A minibinder against ApaG from a Saprospirales bacterium

Target, the Co2+/Mg2+ efflux protein ApaG or possibly one domain of it: MIWQTTNGITIEIASRYEAEHSKSLLKKYVHSYQVNVINDNEHAVQLLRRHWFIHDSDQTIREVEGSGVIGVQPIIRPGGNHTYMSWSVLHTAIGKMHGNYTMLNLDSNKEYVVKIPEFPLVADHILN

Starting binder, 63 residues: QSLLKIAKKIVRDKFIELQKTGFNLFASDNDPNVKLFRFLRSAAIELNDMDEDDDDEDSLDFH

In silico complex, binder last:
């Protein structure tokens, strides 16, 4: 479990290498991950946009950005959270992801950036 | 191809619906929602491989 807090918003990440669905001879290393967005502010926030940086260990960087997460721009109440799940396919056995969300403070109507903590994506078999 | 786009849309729509269940990805491997997630992930990866013209808007790379 890796986490980072920006302005009362905590981003928690948990990831898992999926050995049974990876095809290392074809350079496909599948990871699943779960994101939990926790709002410890007294105001509601809305997650408007995401921007991801996905690194393979061969210096390749792929960017993914767009509106919301998994088809929604969730509104997260004070003391509430939003959880979603996804996956990433790397072409190398070791890599990482990081990024940011753009949040809207629904009391002030001000947008601000929340950091997604960097987390490693490591194929289990390479550690052994 | 229109069949490939239709298949991608089906997978995307089912994946979005699955998220609404609030399942825990790291629950038991026998959890039906975990199994469905893994099936949709495998289907999405295969569909992305079939589409060599990887348009970001059609991609099943959800993040």
């Amino acid at each position: 479990m890796i986490w980072q807090t920006t302005n009362g918003i905590t981003i928690e990440i948990a990831s898992r290498y999926e050995a049974e669905h990876s095809k290392s001879l074809l350079k496909k290393y599948v990871h699943s991950y779960q994101v939990n967005v926790i709002n410890d502010n007294e105001h509601a926030v809305q997650l408007l946009r995401r921007h991801w940086f996905i690194h393979d260990s061969d210096q390749t960087i792929r960017e993914v950005e767009g509106s919301g997460v998994i088809g929604v721009q969730p509104i997260i109440r004070p003391g509430g959270n939003h959880t979603y799940m996804s996956w990433s396919v790397l072409h190398t056995a070791i890599g990482k992801m990081h990024g940011n969300y753009t949040m809207l403070n629904l009391d002030s109507n001000k947008e601000y950036v929340v950091k997604i903590p960097e987390f490693p994506l490591v194929a289990d078999h390479i550690l052994n | 191809q229109s069949l490939l786009k239709i298949a991608k849309k089906i997978v995307r729509d089912k994946f979005i619906e699955l998220q609404k269940t609030g399942f825990n990805l790291f629950a038991s491997d026998n959890d039906p929602n975990v199994k469905l997630f893994r099936f949709l992930r495998s289907a999405a990866i295969e569909l992305n491989d079939m589409d060599e013209d990887d348009d970001d808007e059609d991609s099943l790379d959800f993040h």

The site lay mostly on the target's strands. It included a largely nonpolar stretch formed by target M85, W87 and the loop residue I70, a more polar stretch around S32 and Q34, and a flank carrying R16, E18 and H21. The binder met this surface with two helices, the loop between them and its C-terminal tail. From the first helix, binder F15, I16 and Q19 gathered around target I70. Binder L25 and F26, in the connecting loop, lay across the strands bearing target Q34 and R16. From the second helix, binder F37, R41 and A44 touched target W87, while the tail ended with binder H63 against target W52 and its neighbors.

All structures and binding outcomes described here were computed, and none was measured. Each variant was built on the best design up to that point, called the parent, and was compared with it. Changes always refer to binder residues.

1. D58L, in the tail. Neither the variant nor the parent was predicted to be the better binder. The aspartate had no lasting contact with the target, and the leucine made none either. A hydrophobic side chain generally helps only if it has a surface to bury itself against, and this one apparently found none. The starting design remained the parent.

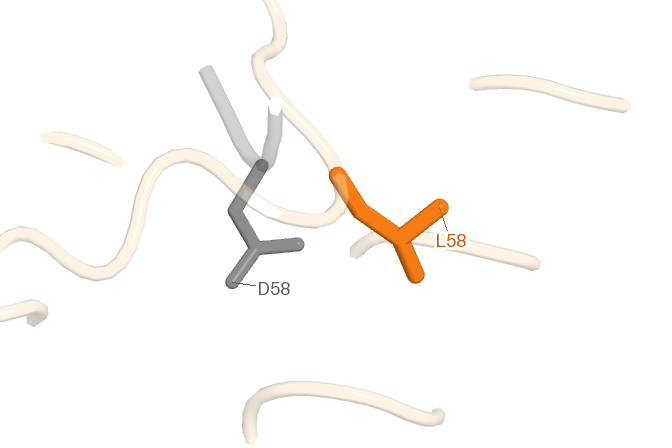
D58L in close-up, with the old side chain in gray and the new one in orange; target residues are blue in these views, but none is near enough to appear here. Throughout, dashed lines are the polar contacts of just the one model drawn; the text goes by what most predictions agree on, which may be fewer bonds.

2. A44M, in the second helix. The variant's predicted affinity stayed about level with the parent's. Alanine already rested against target W87, and the longer methionine touched the same ring without reaching another partner. A hydrogen bond also appeared between the backbone of binder F62 and target S86, with no evident benefit. The change was not kept.

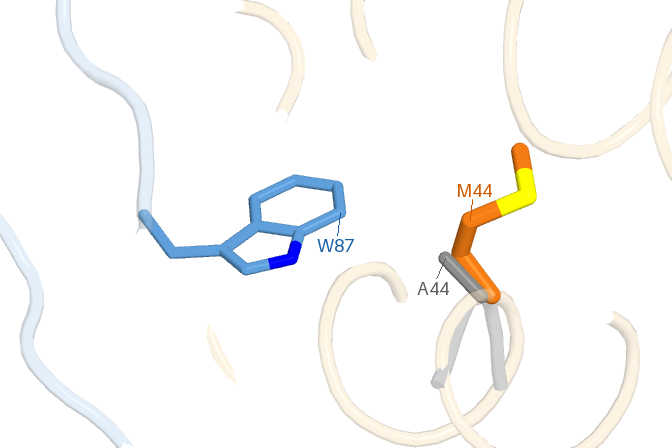
A44M beside target W87.

3. L60F, in the tail. Predicted binding held. The leucine had only grazed target W87, and the phenylalanine settled on no target residue at all. Nearby, binder D61 gained a salt bridge to target R50 and binder F62 a backbone hydrogen bond to target S86, while F62 left target I70 and binder H63 left target M97. The tail seemed to have traded contacts for others of similar worth, and the parent was retained.

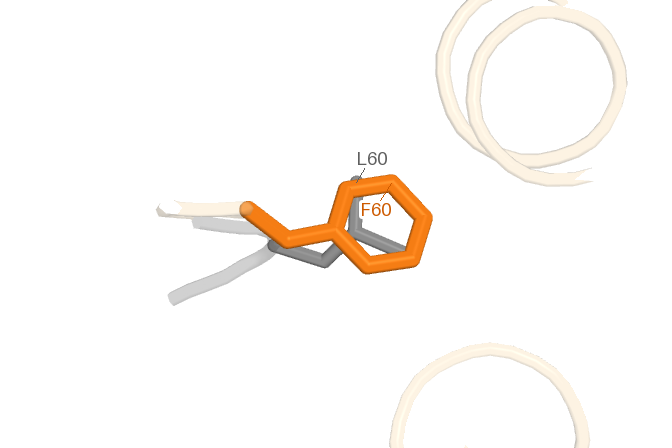
L60F, with no target residue near enough to be shown.

4. F15L, in the first helix. The L15 form was modelled as gripping the target about as tightly as the parent. Phenylalanine had spanned target I70 and W87, whereas the smaller leucine kept only W87. Binder F37 also lost its contact with target S32. A nonpolar side chain against the tryptophan appeared sufficient here, perhaps because other binder residues still covered I70. F15 stayed.

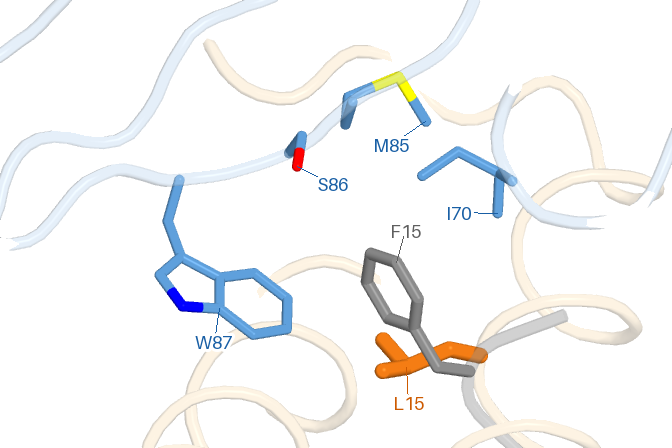
F15L with target I70, M85, S86 and W87.

5. L25T in the connecting loop, together with A44F in the second helix. The variant looked like a worse binder than the parent in the prediction. It could not be placed reliably on the target, so its contacts could not be read. In the parent, L25 lay over target S32, Y33, Q34 and M85 and hydrogen-bonded to Q34 through its backbone, while A44 touched target W87. A shorter, more polar threonine might have covered that patch poorly, or phenylalanine might have crowded the tryptophan, but the two effects could not be separated. Both changes were dropped.

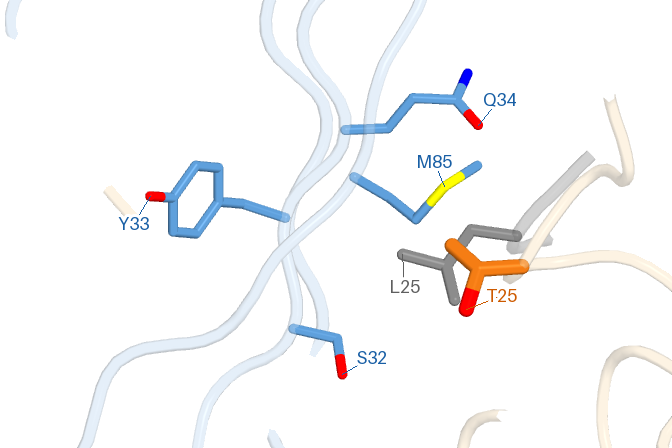
L25T with target S32, Y33, Q34 and M85.

6. L25I and F26L, both in the connecting loop. Of the two designs, the parent was the better predicted binder. Isoleucine preserved the contacts of L25, including the backbone hydrogen bond to target Q34. Position 26 changed far more: the phenylalanine had stretched across target A14, S15, R16 and Q34, but leucine merely brushed A14. Binder H63 also lost touch with target M97. Removal of the broad, flat ring, which suits lying across a strand surface, seemed the likelier cause, although neither change was tried alone. The pair was discarded.

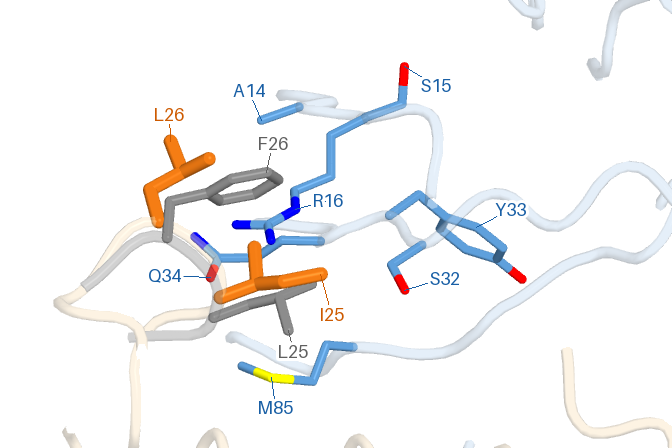
L25I and F26L with target A14, S15, R16, S32, Y33, Q34 and M85.

7. A44I, in the second helix. Computed affinity remained close to that of the parent. Like alanine and methionine, isoleucine contacted only target W87. In the tail, binder D61 came against target V64, and the hydrogen bond from the backbone of binder F62 to target S86 returned. Extra nonpolar bulk at position 44 again seemed to add little, and the parent was unchanged.

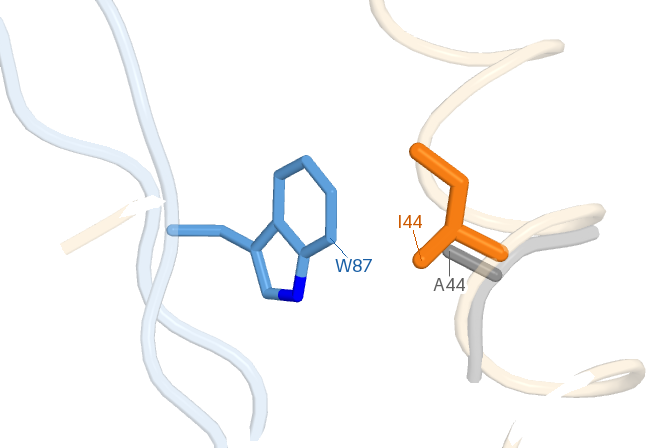
A44I beside target W87.

8. S42I, in the second helix. Predicted binding improved. Serine had scarcely reached target H21, whereas isoleucine sat against it, and binder R41 and I45 now leaned on the histidine too. Binder R38 no longer lay close to the similarly charged target R16, and binder F62 formed its backbone hydrogen bond to target S86. That bond had also appeared in variants that gained nothing, so closer packing around the histidine ring, possibly with less charge repulsion, was the more plausible explanation in this setting. The variant became the parent.

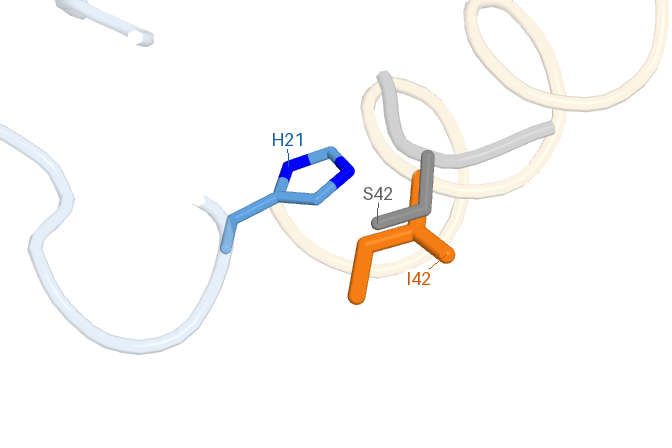
S42I beside target H21.

9. A44R, in the second helix. The R44 form was predicted to grip the target less tightly. Arginine still lay against target W87, but the neighboring binder I45 lost its contact with that ring, and the salt bridge between binder D61 and target R62 disappeared. Arginine can stack favorably on tryptophan, yet here it may have displaced nonpolar packing while bringing in a charge with no partner. Size alone was an unlikely reason, since methionine and isoleucine had been tolerated. The change was rejected.

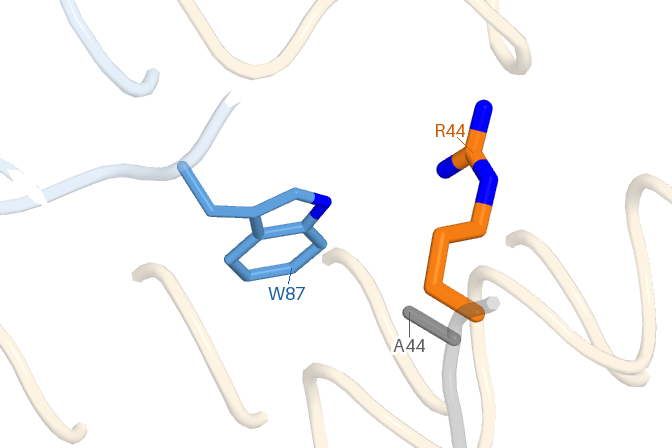
A44R beside target W87.

10. I42F, in the second helix. The variant was modelled as a poorer binder than the parent. Phenylalanine kept the contact with target H21, but binder I45 came away from the histidine, and binder R38 again approached the positive charge of target R16. The larger, rigid ring may have prevented the helix from seating as it did with isoleucine. I42 was retained.

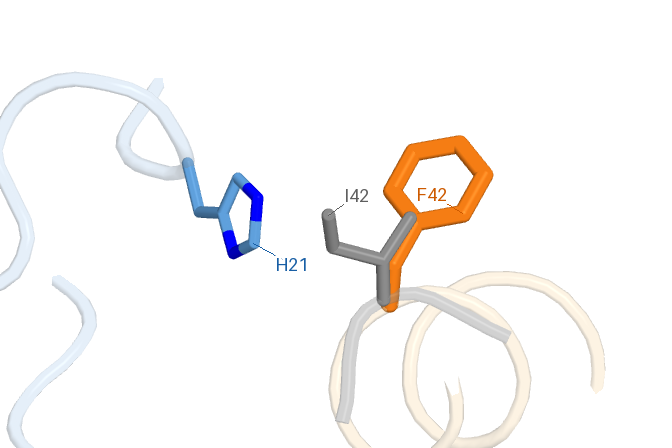
I42F beside target H21.

11. Q19W, in the first helix. The parent was by far the better predicted binder of the two. In that design, glutamine touched target I70 and hydrogen-bonded to the backbone of target M85. Tryptophan kept both interactions and added packing against target V69, Y84 and M85. Binder H63 gained a backbone hydrogen bond to target Y84, while binder R41 lost its packing against target H21. These contacts did not explain so large a setback. The bulky ring may have been accommodated only by straining the fit, a reminder that touching more residues need not mean fitting better. The change was dropped.

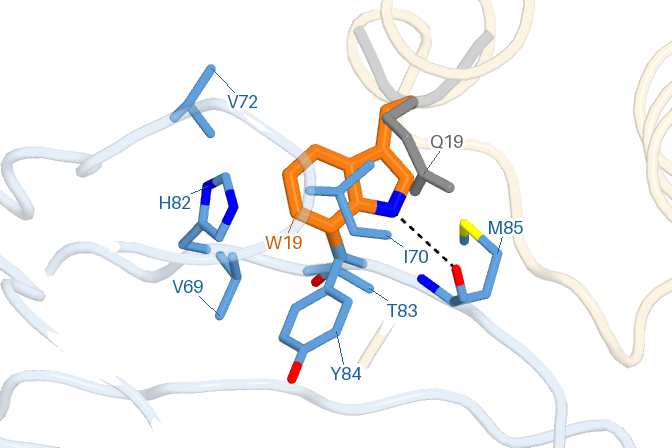
Q19W with target V69, I70, V72, H82, T83, Y84 and M85.

12. Q19N, at the same position in the first helix. Predicted affinity rose above the parent's. Asparagine, a carbon shorter than glutamine, preserved the contact with target I70 and the hydrogen bond to the backbone of target M85, and it also nestled against target Y84 and M85. Binder F15 gained a contact with target S86. Because tryptophan had reached Y84 and M85 too, those contacts alone could not account for the gain. More likely, the compact amide satisfied the strand's backbone while letting the helix sit snugly. N19 was carried forward with I42.

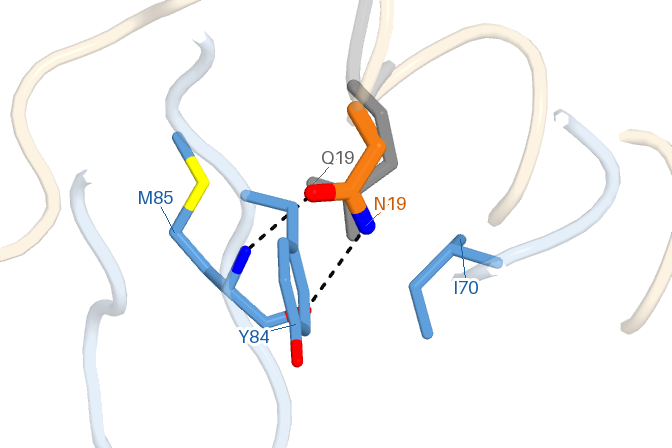
Q19N with target I70, Y84 and M85.

13. N24Y, in the connecting loop. Computed binding worsened. Both asparagine and tyrosine only skimmed target Q34, so the ring brought no real new contact, and binder F26 lost its own hold on Q34. Asparagine readily adopts the backbone shapes found in turns, and replacing it may have disturbed the loop that presents L25 and F26. The parent kept N24.

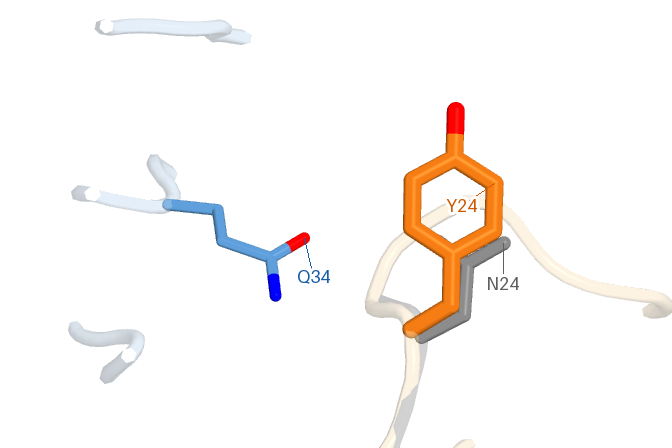
N24Y beside target Q34.

14. R41M and E46D, both in the second helix. This form was predicted to grip the target more tightly. Arginine had lain against target E18, H21 and W87, with a salt bridge to E18 and hydrogen bonds to H21 and S32. Methionine gave up those polar bonds but kept the packing and extended it to target V30. At position 46, a salt bridge to target K23 dwindled to a marginal contact with the shorter aspartate. Target R16 gained a backbone hydrogen bond from binder L25 and a salt bridge from binder D29, although binder R38 also drew near it again. Binder F15 left target S86, and binder H63 no longer lay against target Y33. A flexible, uncharged side chain may have suited the surface between V30 and W87 better than a charge that is costly to strip of water, but the credit belonged to the pair. Both changes entered the parent.

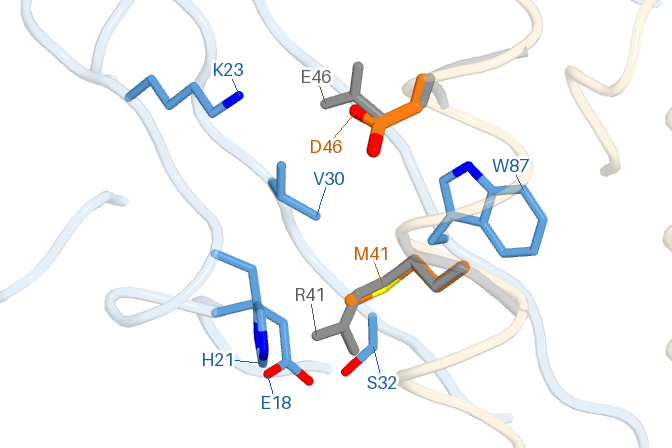
R41M and E46D with target E18, H21, K23, V30, S32 and W87.

15. I42S, restoring the original residue in the second helix. The variant looked neither better nor worse than the parent in predicted binding. Serine again made only glancing contact with target H21. Binder H63 regained its packing against target Y33, and binder D29 lost its salt bridge to target R16. The advantage of isoleucine in variant 8 thus seemed to depend on its surroundings, and was no longer evident with N19, M41 and D46 present. The parent kept I42.

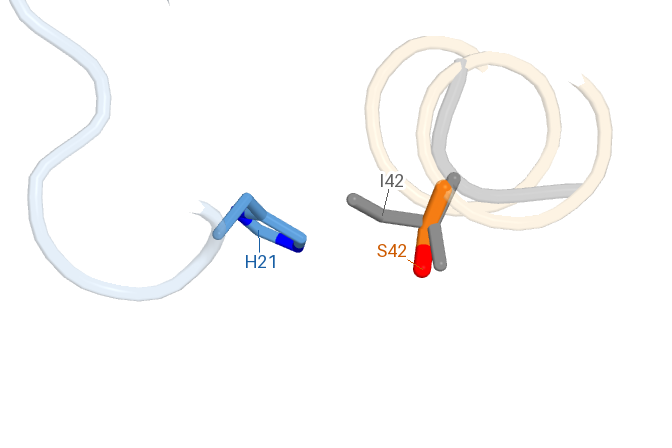
I42S beside target H21.

16. A44Y, in the second helix. Between parent and variant, the prediction favored neither. Tyrosine touched target W87 just as alanine had, and no other contact changed. Position 44 evidently had room for an aromatic ring, which in hindsight pointed toward L25T as the problem in variant 5, though the parents differed. A44 stayed.

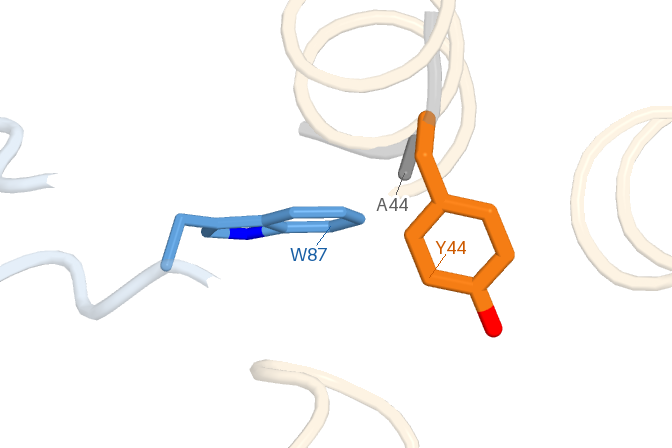
A44Y beside target W87.

17. L25S in the connecting loop, together with M41R in the second helix. Predicted affinity sank far below the parent's. Serine kept only the contact with target M85, losing leucine's packing on target S32, Y33 and Q34 and its backbone hydrogen bonds to target R16 and Q34. Arginine recovered the salt bridge to target E18 and the hydrogen bond to target H21, but no longer lay against H21 or V30. Binder N19 lost its packing against target M85, and binder D29 and R38 both moved away from target R16. Since earlier parents had carried R41, the loss of the leucine probably did much of the damage, though the changes were not separated. Neither was kept.

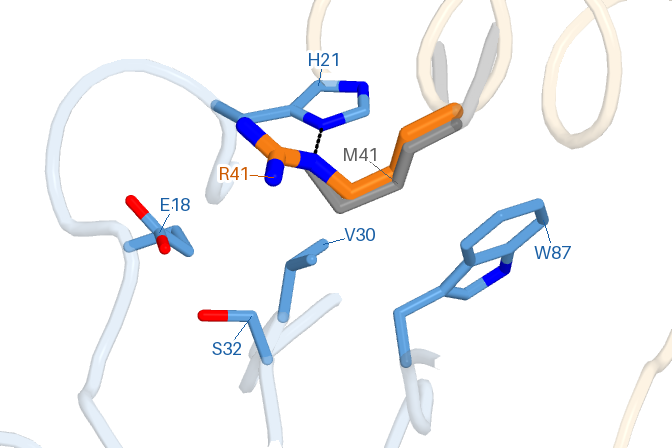
M41R with target E18, H21, V30, S32 and W87.

The best design overall was variant 14, which carried Q19N, R41M, S42I and E46D. It was predicted to bind far better than the starting design, and its interface was modelled with confidence.

Final binder: QSLLKIAKKIVRDKFIELNKTGFNLFASDNDPNVKLFRFLMIAAIDLNDMDEDDDDEDSLDFH

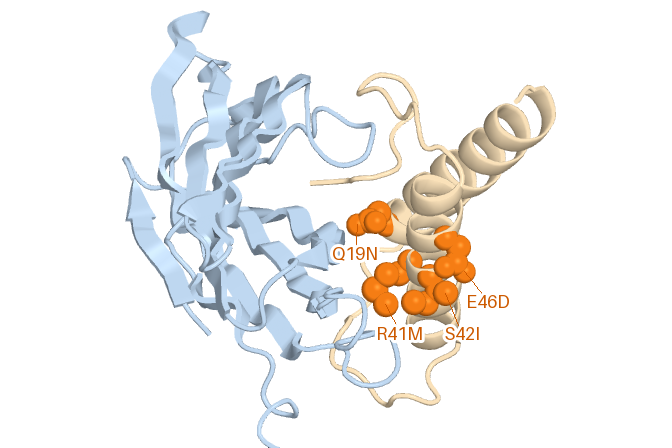
The whole final complex, with the target in pale blue, the binder in pale orange and the side chains that differ from the start as orange spheres.

Taken together, the predictions favored nonpolar cover over target I70, M85, W87 and V30, supplied by binder F15, I16, F23, F37, M41, I45 and F62. Of these, position 15 also accepted leucine, and methionine at 41 was favored only in a pair with D46. At binder position 19, the preference was for a small amide that could hydrogen-bond to the backbone of target M85. In the connecting loop, the predictions favored keeping L25 over target S32 to Q34, the aromatic F26 across target A14 to R16, and N24 beside them, although 25 and 26 were only ever altered in double changes. Isoleucine at 42 suited target H21, but serine did as well in the final setting. Salt bridges from binder D29, R38, D49 and D61 to target R16, E18, K28 and R62, respectively, and the contacts of binder H63 around target W52 completed the modelled interface, but were not tested directly.

The predictions argued against tryptophan at binder position 19, tyrosine at 24, phenylalanine at 42 and arginine at 44, and probably against small polar residues at 25. Larger uncharged side chains at 44 and the hydrophobic replacements at 58 and 60 brought no computed gain. On this target, the predictions favored side chains that fitted closely and left their neighbors in place, and no single change to an aromatic residue improved on its parent.